A binder at this site has to cover exposed tryptophans and small aliphatic patches while accommodating the charged side chains scattered among them and the polar backbone of a neighbouring strand. The target is a nucleotidyltransferase family protein from Pseudomonadota, possibly a single domain of it. All structures and binding outcomes here are computed, not measured.

Target sequence: MSEALEHHLVQAIQRNRWNALILSRAAQLGFEDWWLTAGCIAQSVWNVACDRDIHAGILDYDLFYFDPDTSWDAENEVISEAARIFSDVPVEVQVRNQARVPLWYEKKFGISFGSVHRASDGIDRFPCATVAVGVRLLNEKLEVYSPFGLTSLFEGVLKPNRTLPIPDVYEEKTRRWQREWPHLRREPW

Starting minibinder: MKLRRNMTKEEVKELIAELRKKLDETGNMRYADAADRAIKAEVRAETDPVDLDKVYDKYGDLFKDQ

Here is the predicted structure of the unmutated complex.
Amino acid sequence: MSEALEHHLVQAIQRNRWNALILSRAAQLGFEDWWLTAGCIAQSVWNVACDRDIHAGILDYDLFYFDPDTSWDAENEVISEAARIFSDVPVEVQVRNQARVPLWYEKKFGISFGSVHRASDGIDRFPCATVAVGVRLLNEKLEVYSPFGLTSLFEGVLKPNRTLPIPDVYEEKTRRWQREWPHLRREPW
Amino acid sequence: MKLRRNMTKEEVKELIAELRKKLDETGNMRYADAADRAIKAEVRAETDPVDLDKVYDKYGDLFKDQ
Repeated sequence: MSEALEHHLVQAIQRNRWNALILSRAAQLGFEDWWLTAGCIAQSVWNVACDRDIHAGILDYDLFYFDPDTSWDAENEVISEAARIFSDVPVEVQVRNQARVPLWYEKKFGISFGSVHRASDGIDRFPCATVAVGVRLLNEKLEVYSPFGLTSLFEGVLKPNRTLPIPDVYEEKTRRWQREWPHLRREPW
Repeated sequence: MKLRRNMTKEEVKELIAELRKKLDETGNMRYADAADRAIKAEVRAETDPVDLDKVYDKYGDLFKDQ
């Protein structure tokens, strides 16, 4: 069951030119621990389900990595290198060191993000379980990370992940996604 | 520091540092997004000045209360 859904996911991802380019080049940043994740992955699947252009409505492409050096200079250097590597990619590639998330998260939300030891820790803590999916190219093979499975993604059901208590973020994002992809159904927080 | 549409590479590096500090102080991701755009503009500029029109137009409000 899940192997079939992973194959469908990979097919949808490879049809999106920008996902494909980012996946093929991200290792050039020099990190082993990275994932392309969230909206750009999930929204490609939803575009297929809606029989839309695979790129339609996808504004941001999120690339998570892990670096224990949490200095501003270290992340700025990675973002600078990404700007060079993806200079011919016309979409926003947002590159984020997951190790830095705890440094600002509590200021925004009044709660601790928790310790980060790998890029997938950021994926595990997305407020919507349905979009908690990462893909990376490893040894010329696409690897899928789906801690909550892929069923809700393909069924078009937006489900909460209550690991962190941020219901307002969940409600705002899922309502916005429903407006763009009307087949989506929301479960309440 | 005041955001301008054309700034030197050195001024842009100072701007990025301020935006990063504001991100860590507030958690407002618009500071991170503005910093990302400023970094991209700095990388693309071969010489001074750096063209910050896109940062100015989208994120200029972040500097109103400075």

The binder's first helix lies against target W72, E75, R100 and W104. Its second runs from target R96, past E92 on the strand side, to the helical face carrying I79, S80 and A83. Every change is to the binder, and each trial is compared with the reference, the best design so far.

Trial 1 makes R20W and D33N. R20 packs on target W72 and pairs with E75, but sits near the like charge of R100; D33 forms a salt bridge with target R96. Predicted affinity increases, and the variant becomes the reference. W20 covers W72, E75 and I79 and keeps arginine's hydrogen bond to N76, while N33 hydrogen-bonds to Q94 and R96. Broader packing and relief of repulsion may outweigh the lost salt bridges, though neither change is tested alone.

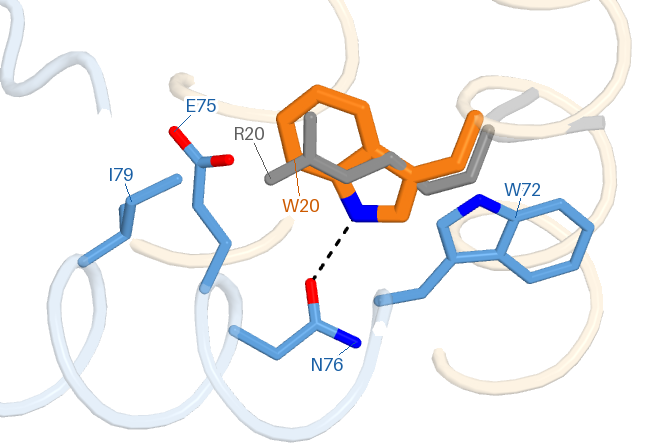
R20W beside target W72, E75, N76 and I79, with the old side chain gray, the new one orange and target residues blue. Only one of the repeated predictions is pictured each time, with dashes for its possible hydrogen bonds; a bond that most other predictions lack is treated as absent in the text.

Trial 2 combines W20K, removing that tryptophan, with D36E, lengthening an aspartate paired with target R96. The combination is predicted to be deleterious and is dropped. K20 forms a salt bridge with E75 but leaves I79. E36 keeps R96, packs on I79 and Q94, and reaches the V95 backbone. Since position 36 gains contacts, losing the indole is the likelier cost.

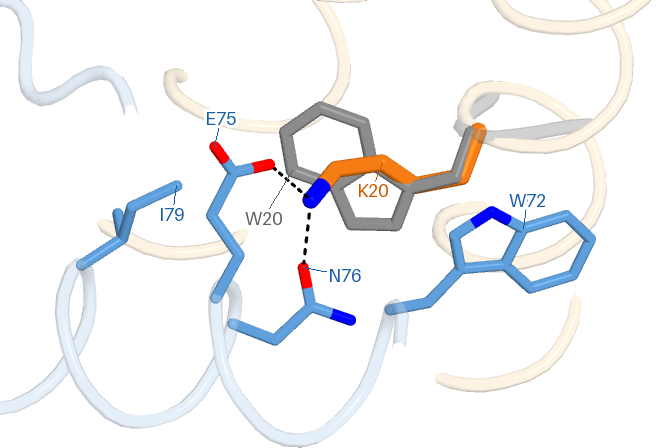
W20K with target W72, E75, N76 and I79.

Trial 3 introduces K21S and D24N. K21 rests on target W72, and D24 hydrogen-bonds to W72 and pairs with R100. Predicted affinity decreases sharply, so neither is kept. No reliable bound structure emerges. Serine offers little packing surface and asparagine cannot form the salt bridge, so either could be responsible.

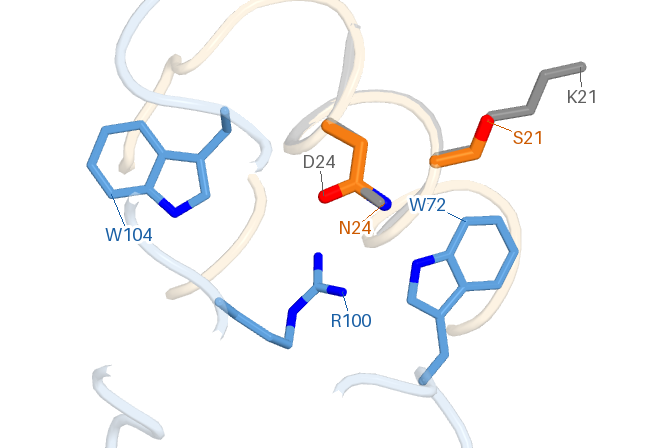
D24N and K21S laid onto the reference pose, near target W72, R100 and W104.

Trial 4 tests A17F and V43E, replacing small residues that touch target W72 and target S80 and A83, respectively. The pair is predicted to diminish binding greatly and is discarded. The model cannot place this binder with confidence. A rigid ring may crowd W72, or a carboxylate may be poorly solvated against the small helical side chains.

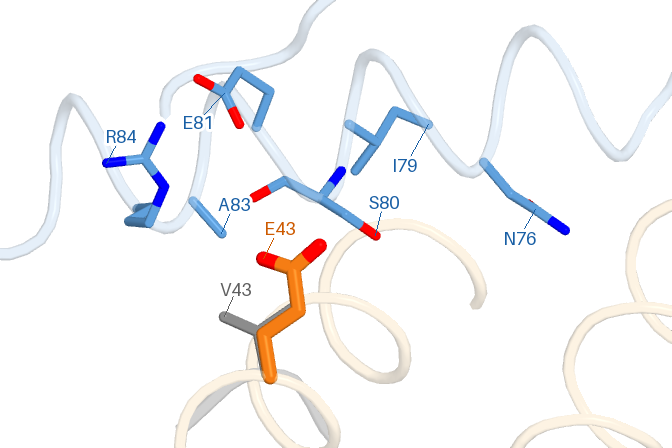
V43E laid onto the reference pose, among target N76, I79, S80, E81, A83 and R84.

In trial 5, D36Q and K40T alter the second helix. D36 pairs with target R96, while K40 touches A83, pairs with E92 and hydrogen-bonds to the V93 backbone. Together they are predicted to boost binding, and both enter the reference. Q36 packs on I79 and Q94 and hydrogen-bonds to the backbone of V93 and V95. T40 retains A83, and binder R44 now reaches that residue's backbone. An amide both donates and accepts hydrogen bonds, which suits a strand edge, and the shorter threonine may leave it room.

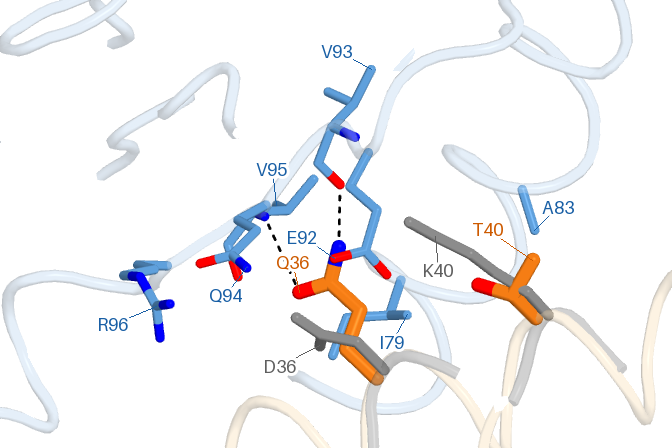
D36Q and K40T with target I79, A83, E92, V93, Q94, V95 and R96.

Trial 6 makes E10K, at a position with no lasting target contact, and M29E, where methionine lies on target R96 and W104. The effect is predicted to be neutral, and the reference stands. K10 stays out of the interface, while E29 still packs on W104 and pairs with R96. The salt bridge may just repay the cost of desolvating the new charge.

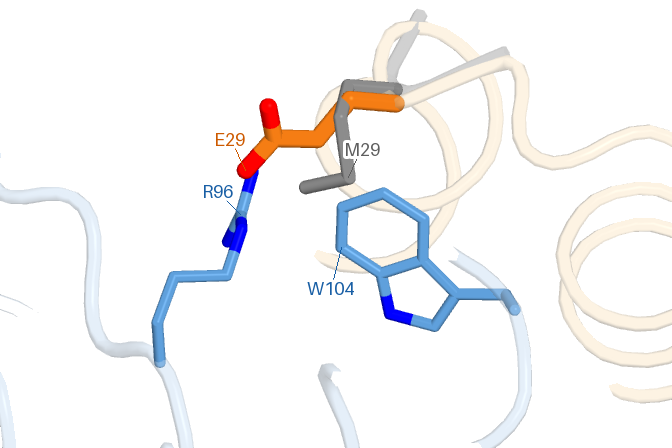
M29E beside target R96 and W104.

Trial 7 pairs L23F with K58I. L23 packs on target W104; K58, in the third helix, has no steady partner on the target. A large decrease in predicted affinity follows, and both are rejected. F23 touches W72 as well as W104, but binder A17 and K21 lose W72, and W20 loses E75. The ring may displace the first helix, although I58, still away from the target, could affect the binder's fold.

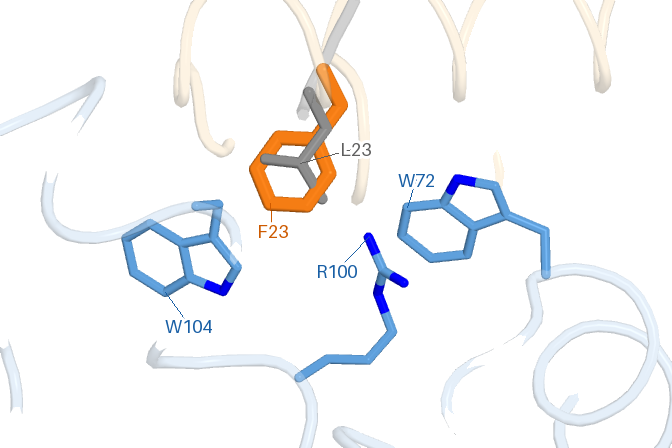
L23F with target W72, R100 and W104.

Trial 8 changes the same leucine with L23K and adds E25Q, where glutamate only grazes target K107. This is predicted to be strongly deleterious, leaving the reference unchanged. No dependable pose is found. Lysine puts a charge at a hydrophobic contact near target R100, a plausible cost, but the loss of E25's charge may contribute.

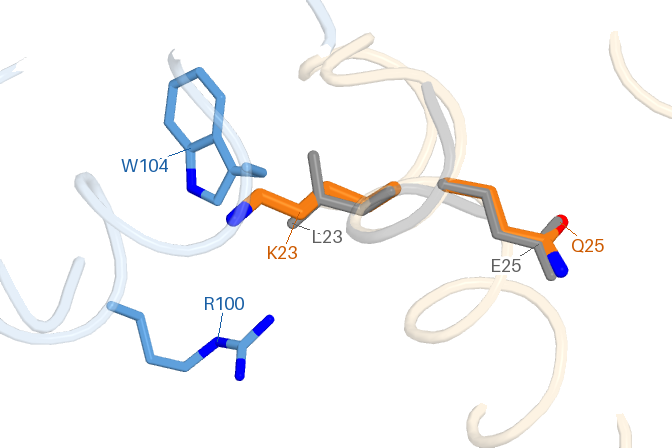
L23K and E25Q laid onto the reference pose, near target R100 and W104.

Trial 9 applies L23Y at the W104 contact, along with R44K. R44 packs on target A83 and S87 and hydrogen-bonds to the backbone of A83 and F86. The variant is predicted to diminish binding and is set aside. Y23 packs on W104 and hydrogen-bonds to it, but K44 holds no persistent contact. Lysine probably cannot reproduce the guanidinium's spread of donors, and tyrosine may fit less well than leucine.

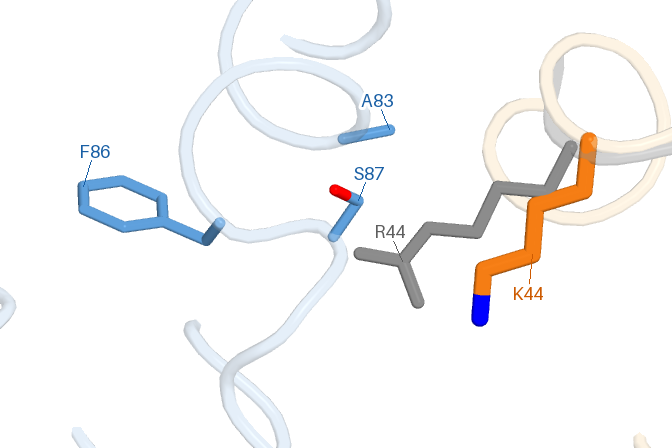
R44K beside target A83, F86 and S87.

Trial 10 lengthens two side chains with A17M and N33Q. A17 touches target W72, and N33 hydrogen-bonds to R96. Predicted affinity is essentially unchanged, so the reference is retained. M17 also packs on W72. Q33 only brushes Q94 and R96, while binder Q36 picks up a hydrogen bond to R96, which may compensate.

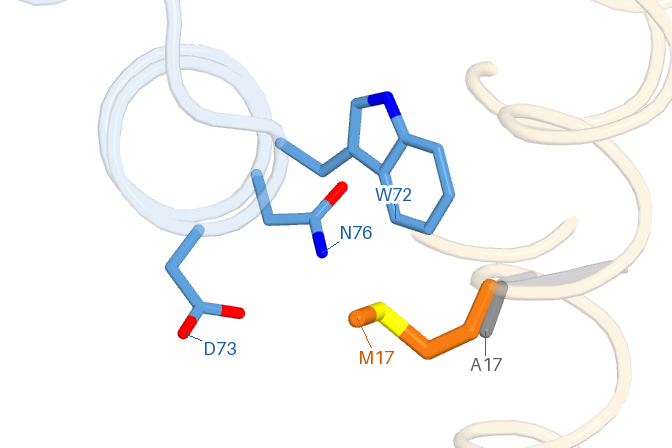
A17M with target W72, D73 and N76.

Trial 11 brings in E25W and M29F, at the marginal contact with target K107 and the contact with R96 and W104. These changes are predicted to diminish binding severely and are not adopted. The bound arrangement is too uncertain to interpret. Position 29 accommodates methionine and glutamate, so it may need flexibility, but W25 could equally be the obstacle.

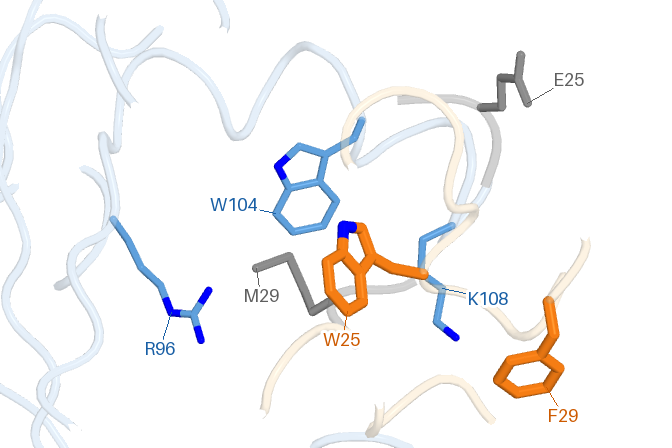
M29F and E25W laid onto the reference pose, near target R96, W104 and K108.

Trial 12 makes I16Y and Q36F. I16 scarcely reaches target N76, whereas Q36 engages the backbone of V93 and V95. Predicted affinity decreases steeply, and the variant is dropped. It yields no convincing complex. A phenyl ring cannot hydrogen-bond to the strand, and tyrosine may be too bulky at position 16.

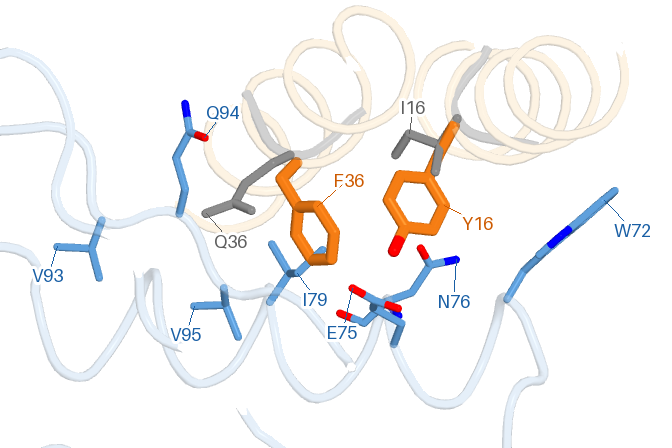
Q36F and I16Y laid onto the reference pose, among target W72, E75, N76, I79, V93, Q94 and V95.

Trial 13 uses I16F at that light N76 contact, plus R37W, replacing an arginine that packs and pairs with target E92. The result is predicted to be highly deleterious, and neither change is kept. F16 remains marginal, W37 finds no stable partner, and binder K58 pairs with E92 instead. Losing R37 may matter, as may a ring at position 16, though the contacts do not fully explain so large a drop.

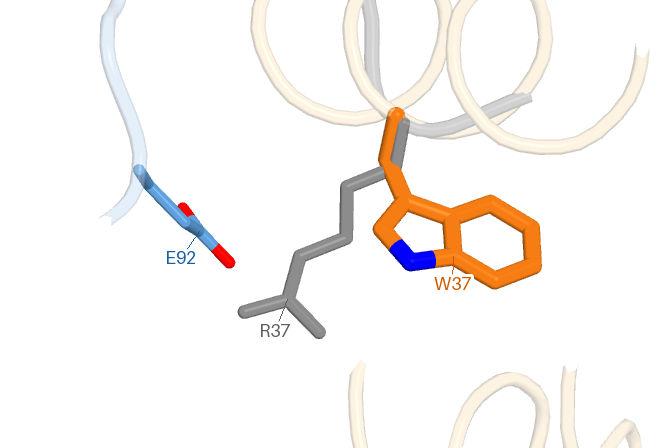
R37W beside target E92.

Trial 14 makes A17G and K21R, both at residues lying on target W72. The pair is predicted to be neutral and does not replace the reference. G17 nearly loses W72, while R21 keeps it. Alanine's contact appears dispensable here, and arginine seems able to supply the same long packing surface as lysine.

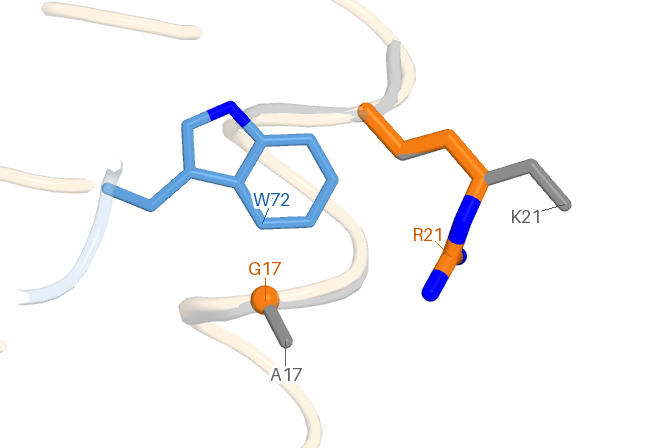
K21R and A17G next to target W72.

Trial 15 combines W20V with I39L. W20 spans target W72, E75, N76 and I79, and I39 sits on N76, I79 and S80. Predicted affinity decreases substantially, so the reference holds. V20 retains only W72, L39 loses S80, and binder A17, K21 and D24 lose their W72 contacts. New polar contacts from the third helix suggest a shifted binder, perhaps because valine leaves the indole's space unfilled.

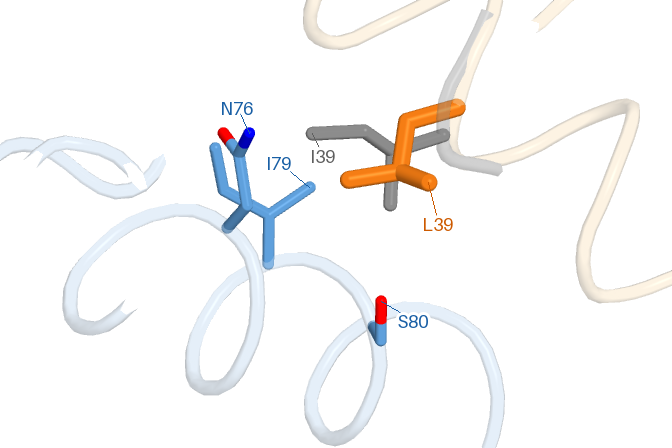
I39L with target N76, I79 and S80.

Trial 16 tests A17V and D24F. A17 touches target W72, and D24 links W72 with R100. The changes are predicted to be deleterious and are not carried forward. V17 still packs on W72, but F24 trades aspartate's polar contacts for packing on L103. Because position 17 tolerates glycine and methionine, losing aspartate is the more likely cause, although valine's branching may also cost something.

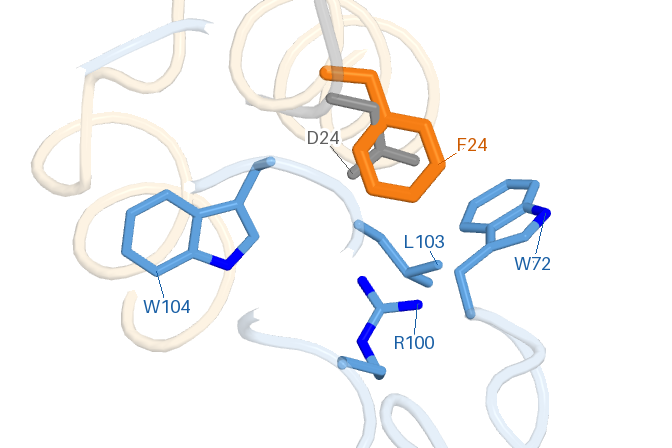
D24F among target W72, R100, L103 and W104.

The best design overall comes from trial 5 and carries R20W, D33N, D36Q and K40T. Its modelled interface is confident, and its predicted affinity is far higher than that of the starting design.

Final sequence: MKLRRNMTKEEVKELIAELWKKLDETGNMRYANAAQRAITAEVRAETDPVDLDKVYDKYGDLFKDQ

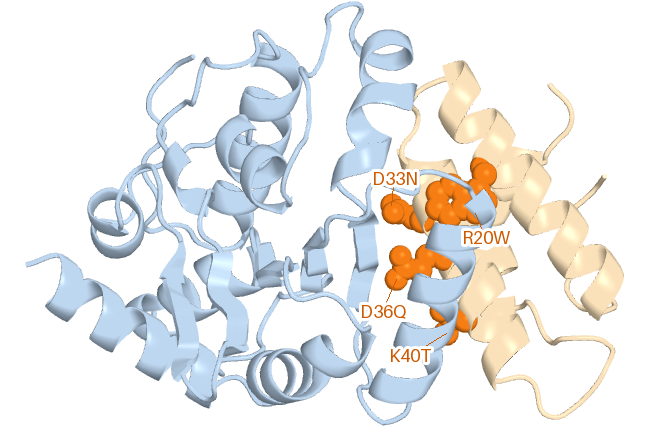
The final complex, with the target pale blue, the binder pale orange and side chains that differ from the start as orange spheres.

The predictions favor two features, each inferred from paired changes. One is tryptophan at binder position 20, covering target W72, E75 and I79 and hydrogen-bonding to N76. The other is glutamine at 36 against the V93 and V95 backbone, accompanied by threonine at 40. Around these, they favor aspartate at 24 for W72 and R100, leucine at 23 for W104, lysine or arginine at 21, and methionine or glutamate at 29. An amide suffices at 33. Arginines at 37 and 44 serve E92 and the backbone of A83 and F86, while I39 and V43 suit the helical face.

Extra aromatic bulk is best avoided: apart from W20, every added ring belongs to a variant with lower predicted affinity. Lysine at 23 and glutamate at 43 are also suspect. Salt bridges need judging individually, since those at 20, 33, 36 and 40 are all given up as predicted binding improves, whereas variants lacking those at 24 or 37 fare worse.